A glutamate sits in a loop of the target, a bacterial peptidyl-prolyl cis-trans isomerase, placing a negative charge beside a cluster of aromatic and aliphatic side chains. The binder is a nanobody, numbered sequentially along its chain. All structures and outcomes are computed, with each substitution's effect inferred from a predicted complex rather than measured.

Target: MYKFLVIILIALSFAACKKEEKAQKQEVTPAKPAQLKEIQIPDNVMTTDSGLQYIVLEEGNGVQPQKGQEVSAHYTGMLMSGKKFDSSYDRNEPIVFHVGVGEMIPGFDEGVFTMKTGEKRRLFIPSNLAYGEGGIPGVIPPNATLVFDVELVAVKQ

Starting nanobody: DVQLQESGGGSVQAGGSLTLSCTASGLFVSLYSMGWYRQAPGKERELIATITSGGSPYYKDSVQGRFIITRDNTGDNTKSTVTLQMNRLKPEDTAVYYCNTRDPPFGGETWGQGTRVTVSS

Folding the sequences together gives this model.
């Protein structure tokens, strides 16, 4: 299930699941692709002065970091299509960084800076607060709005 | 993989100036945030300055107004050179200075080997 075999794998886009080829290597898109859920920005989204948008998924009850403090956070980064491009959960380790001082892309940095420990947010980061017109070829399209689900795990004293 | 080459450390008398340089090489490295950190003997490593891919600087209060961080990127995004101009140096600025790149939230971080700065009174 997790591990589909490369050798047999099917690559179809417009056709229904049709017969597999014989004697030849199969296309790389075998069965229907996993369904991506496109992400919608809700009408009641919060918008900061920078243009960063967010919603609070779970309130925190801990401290808010001060500028330059070391924090740890879990995250999942997605495109508006719903496609994941990175996650700290895949590494079983939160990221650790100094918040509010430009160590991260501007939208992520601002988003975490305004969170409390234990808070979970969904951030909608416009491209000018992320990777801009260039994107990252093969990973982030040009002018992409990025979506991050973020949990602020700890603030170090 | 990102590779960092630091240079420009050395000895100087108090009140003098030094310029540190860090060249980062790698795919998309010009899109990463970069920074300078320092570690004095017996102390923890501390952040002193950062610069975004777009060239926006941040400075720790203790160096604000004395240090200037600037950045020069290649057009193909494979090289970035960050310069730290350190003016009016004090004995307290004596430390090993480290260059760093980060590509959070992609979880990437690379450190240089460090370059020593000694400021004599």
């Amino acid at each position: 299930m997790y591990k589909f075999l490369v050798i047999i794998l099917i690559a179809l886009s417009f056709a229904a699941c049709k017969k597999e080829e014989k004697a030849q290597k199969q296309e790389v898109t075998p069965a229907k692709p996993a369904q991506l859920k496109e992400i919608q920005i809700p009408d009641n989204v919060m918008t900061t002065d920078s243009g960063l948008q967010y919603i609070v998924l779970e309130e925190g009850n801990g401290v808010q970091p001060q500028k330059g403090q070391e924090v740890s956070a879990h995250y999942t980064g997605m495109l508006m299509s719903g496609k994941k491009f990175d996650s700290s959960y895949d590494r079983n380790e939160p990221i650790v960084f100094h918040v509010g001082v430009g160590e991260m892309i501007p939208g992520f940095d601002e988003g975490v800076f305004t969170m409390k420990t234990g808070e979970k947010r969904r951030l909608f980061i416009p491209s000018n607060l992320a990777y801009g017109e260039g994107g990252i070829p093969g990973v982030i399209p040009p002018n992409a709005t990025l979506v991050f689900d973020v949990e602020l795990v700890a603030v170090k004293q | 993989d990102v590779q960092l080459q630091e240079s420009g450390g050395g000895s100087v008398q108090a009140g003098g100036s030094l310029t540190l340089s860090c060249t980062a090489s790698g795919l998309f490295v010009s899109l990463y945030s970069m920074g300078w950190y320092r570690q004095a003997p017996g102390k923890e490593r501390e952040l002193i300055a950062t610069i975004t891919s777009g060239g926006s600087p941040y400075y720790k209060d203790s160096v604000q107004g004395r240090f200037i961080i600037t950045r020069d990127n290649t057009g193909d995004n494979t090289k970035s050179t960050v310069t730290l101009q350190m003016n009016r140096l004090k004995p307290e600025d004596t430390a090993v200075y480290y260059c760093n790149t980060r590509d959070p939230p992609f979880g990437g971080e690379t450190w240089g080997q460090g370059t020593r700065v000694t400021v004599s009174s």

That glutamate is target E103. Each variant is built on and compared with the reference, the best design so far. Substitutions always refer to the binder.

## Methionine at 105

Q: How does P105M, in CDR3, compare with the starting design?

A: It ranks worse. The proline packs on target F148 and makes a backbone hydrogen bond to target Y75. Methionine trades these for target F85, Y131, V139 and I140. The new hydrophobic contacts apparently do not repay the loss.

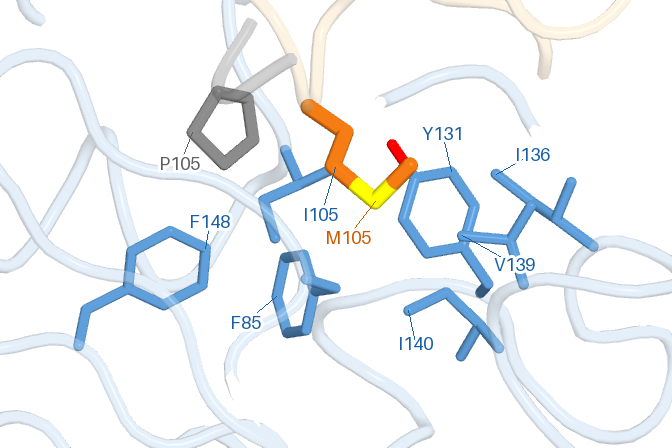
P105M, with the old side chain gray, the new one orange and target residues, including F85, Y131 and F148, blue. Throughout, dashed lines are the polar contacts of just the one model drawn; only those that persist from model to model count as bonds in the text.

## Histidine at 58, leucine at 106

Q: What follows from Y58H in CDR2 together with F106L in CDR3?

A: The calculation strongly disfavors the pair. In the reference, Y58 rests on target K67 and V101, while F106 lies against target F85, D86, Y131, I136, V139 and I140. Both replacements are smaller, but the variant has no reliable placement, and neither can be blamed individually.

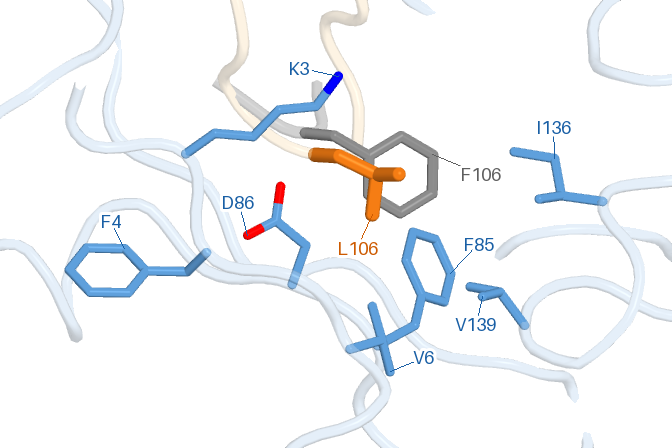
F106L with target F85, D86, I136 and V139.

## Lysine at 102

Q: Does it matter which cation CDR3 carries, as in R102K?

A: Yes, lysine ranks better, and R102K enters the reference. Arginine forms a salt bridge with target E103, packs on target F97 and hydrogen-bonds to the backbone of target V96. Lysine only packs on E103, although binder Y37 gains a hydrogen bond to target H98.

CDR3 also settles differently, with binder F106 now among target Y75, M104, I105, F108 and F148. The slimmer cation may allow this rearrangement, since its own contacts do not explain the gain.

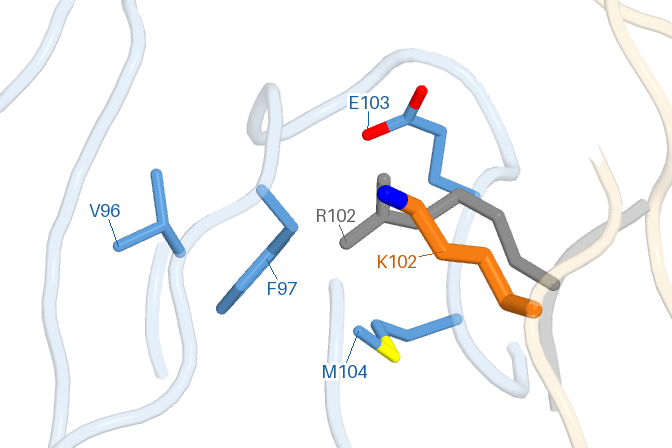
R102K with target V96, F97, E103 and M104.

## Methionine at 31, aspartate at 106

Q: How do L31M in CDR1 and F106D in CDR3 fare together?

A: They are predicted to be very damaging, leaving the binder's position uncertain. L31 only grazes target G135 and I136, whereas F106 occupies the hydrophobic pocket around target F108. Burying a carboxylate there would be costly, so F106D is the likelier cause, though it is not tested alone.

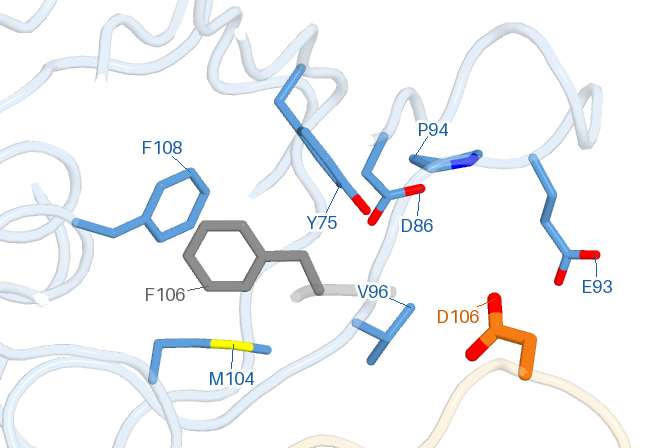
F106D, overlaid on the reference pose, with target Y75, D86, M104 and F108.

## Glutamate at 31, methionine at 58

Q: What about L31E in CDR1 combined with Y58M in CDR2?

A: This variant ranks far worse, and no dependable complex emerges. Glutamate would bring charge near target I136, and methionine removes the flat ring resting on target K67 and V101. Either could be responsible.

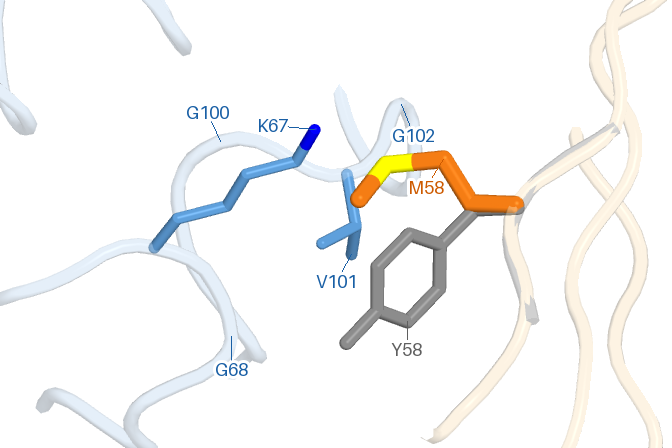
Y58M, superimposed on the reference pose, with target K67, G68 and V101.

## Arginine at 103, phenylalanine at 104

Q: What happens when CDR3 takes both D103R and P104F?

A: The pair is computed to be favorable, and both substitutions are carried forward. Neither aspartate nor arginine at binder position 103 holds a steady target contact. P104 lies on target Y131 and I136, but F104 reaches into the pocket of target Y75, I95, M104, I105, F108 and F148, adding a backbone hydrogen bond to Y131.

An aromatic ring suits this greasy lining, which F106 occupied before. Still, the gain belongs to the pair.

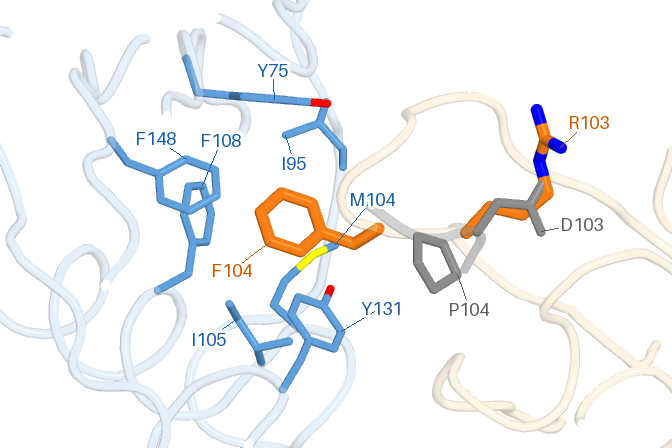
P104F and D103R with target Y75, M104, I105, F108 and F148.

## Aspartate at 105

Q: With this remodelled CDR3, what does P105D do?

A: It is predicted to be advantageous and joins the reference. Proline packs on target F85, Y131 and I136, while aspartate touches just V139. Hydrogen bonds from binder Y37 to target H98 and from binder F104 to target Y131 also disappear. These contacts do not account for the improvement. Perhaps removing proline relaxes the loop.

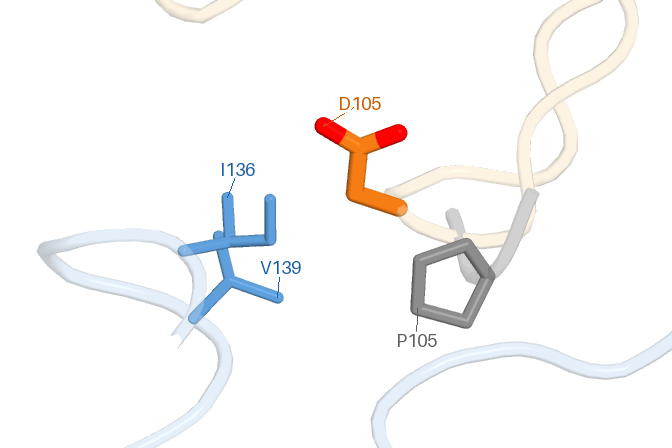
P105D, with the old binder laid onto the new pose, near target I136 and V139.

## Proline at 104

Q: What is the effect of F104P, which restores the original CDR3 residue?

A: The ranking falls sharply. Proline keeps contact with target M104 and makes a backbone hydrogen bond to target Y75, but gives up the packing on Y75, I105, F108 and F148. This single substitution isolates the value of F104 in the current loop, most likely as a pocket filler.

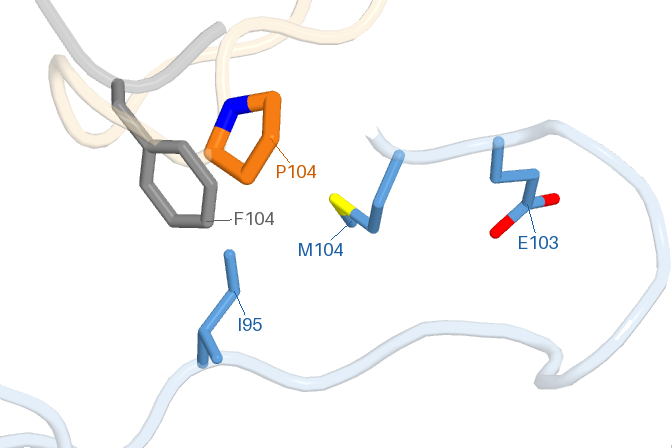
F104P, with the old binder laid onto the new pose, beside target I95, E103 and M104.

## Tryptophan at 58

Q: How does the larger ring of Y58W fare in CDR2?

A: It is predicted to be tolerated, ranking about the same, so Y58 stays. Tryptophan keeps target V101 and loses target K67, while binder Y32 picks up target Y131. A broad aromatic face on V101 may be enough here.

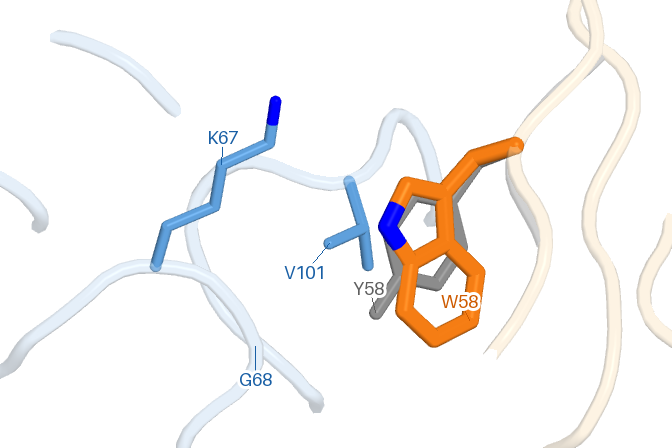
Y58W with target K67, G68 and V101.

## Threonine at 103

Q: How does the design respond to R103T in CDR3?

A: It is strongly disfavored by the calculation. Arginine merely brushes target D86, and threonine merely brushes target Y131, yet the whole pose shifts. Binder F104 loses target Y75, binder K102 loses target F97, and binder D105 comes close to the like-charged D86.

R103 may steady the loop or offset the nearby acids. A residue can matter with hardly any direct contact.

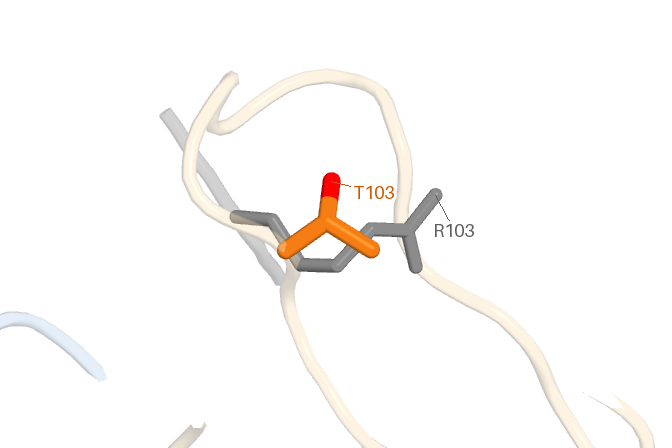
R103T, with no target residue near enough to be drawn.

## Isoleucine at 104, leucine at 106

Q: What if F104I and F106L make both CDR3 phenylalanines aliphatic?

A: The calculation sees little difference, and the reference stands. I104 loses target M104 but retains target Y75, I105, F108 and F148, suggesting that the pocket needs hydrophobic bulk more than aromaticity. F106 by now only skims target F85 and D86, and its leucine replacement packs on target V139.

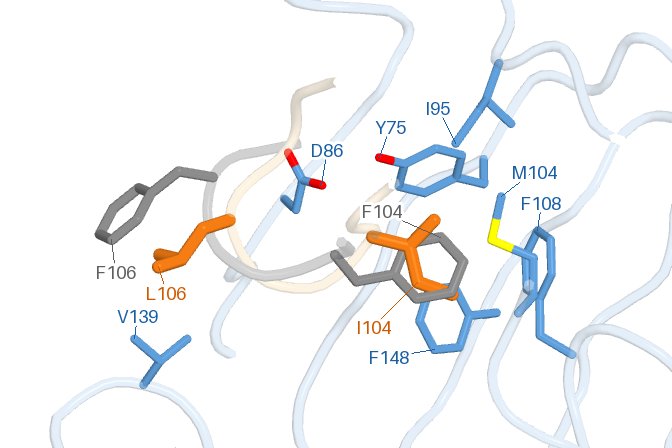
F104I and F106L with target Y75, F108, V139 and F148.

## Serine at 50

Q: What does removing a methyl group from CDR2, through T50S, do?

A: It is computed to be unfavorable. Both residues hydrogen-bond to the backbone of target V101, but binder Y58 loses target K67 in the variant. Y58W loses that contact without penalty, so this is an incomplete explanation. Threonine's branch may help hold the local geometry.

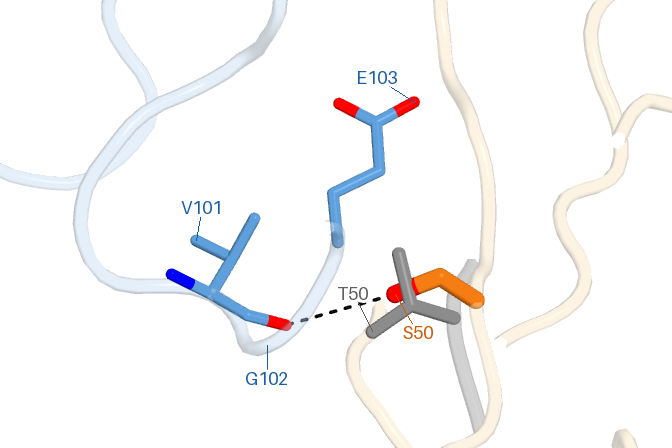
T50S with target V101, G102 and E103.

## Lysine at 58

Q: How does Y58K, in CDR2, rank?

A: Far worse, with no trustworthy docking. Lysine removes the ring from target V101 and would put positive charge near target K67. A need for a large aromatic fits the tolerated tryptophan and the poor histidine and methionine variants, although those two carry other substitutions.

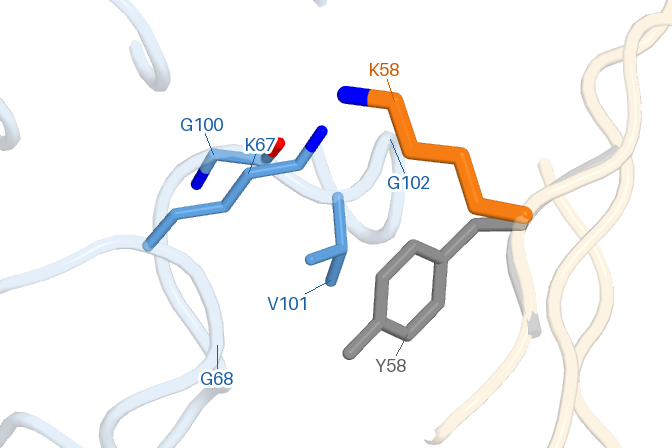
Y58K, laid onto the reference pose, with target K67, G68 and V101.

## Phenylalanine at 102

Q: What comes of exchanging charge for a ring in CDR3, with K102F?

A: The exchange is predicted to be highly damaging. In the current reference, K102 packs on target F97, E103 and M104 and forms a salt bridge with E103. Phenylalanine loses both the bridge and F97. The pose moves, and binder Y37 loses its hydrogen bond to E103, suggesting that this glutamate needs its polar partners.

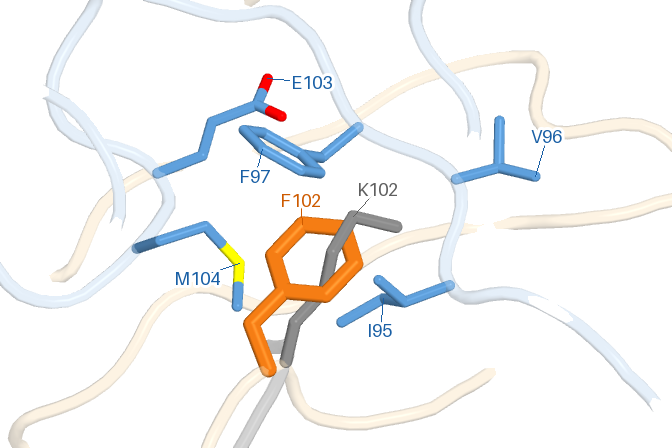
K102F with target F97, E103 and M104.

## Leucine at 102 and 104

Q: How do K102L and F104L behave together in CDR3?

A: The calculation heavily disfavors them. L104 keeps most of the pocket contacts, losing target I105. L102 packs on target F97 and M104 but cannot form the salt bridge. Binder Y37 again loses its hydrogen bond to target E103, although binder T50 gains one. The resemblance to K102F points to the missing charge, but F104L may contribute.

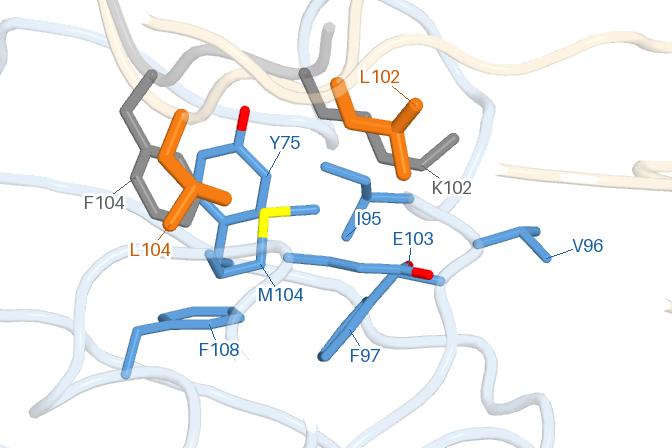
K102L and F104L with target Y75, F97, E103, M104 and F108.

## What the target wants

The best design carries R102K, D103R, P104F and P105D. It ranks far better than the start, and its interface is predicted with confidence.

Final nanobody: DVQLQESGGGSVQAGGSLTLSCTASGLFVSLYSMGWYRQAPGKERELIATITSGGSPYYKDSVQGRFIITRDNTGDNTKSTVTLQMNRLKPEDTAVYYCNTKRFDFGGETWGQGTRVTVSS

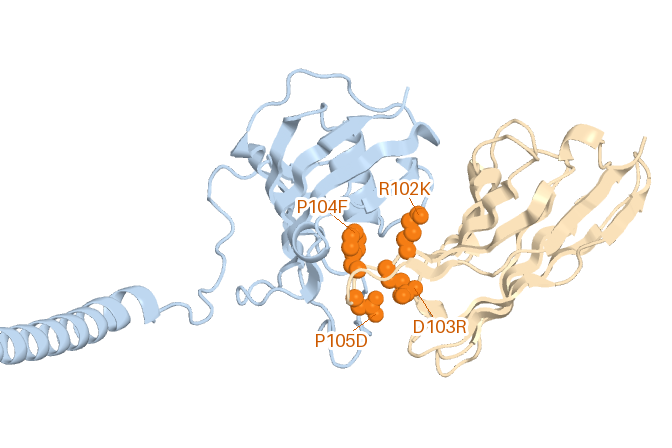
The final complex, with the target pale blue, the binder pale orange and side chains that differ from the start as orange spheres.

The predictions favor a bulky hydrophobic residue at binder position 104, filling the pocket of target Y75, M104, I105, F108 and F148. Phenylalanine serves, as does isoleucine alongside L106. They favor lysine at binder position 102, paired with target E103 and supported by binder Y37. In CDR3 they also prefer arginine to threonine at 103 and aspartate to proline at 105, for reasons the contacts leave open.

In CDR2, they favor threonine at 50 and a large aromatic at 58, both against target V101. Binder F28, Y32, S33, E44 and L47 complete the modelled interface but are never varied.

The predictions argue against hydrophobic replacements for K102, proline at 104 in the remodelled loop, lysine at 58 and serine at 50. With less certainty, they also discourage placing an acid in the hydrophobic pocket.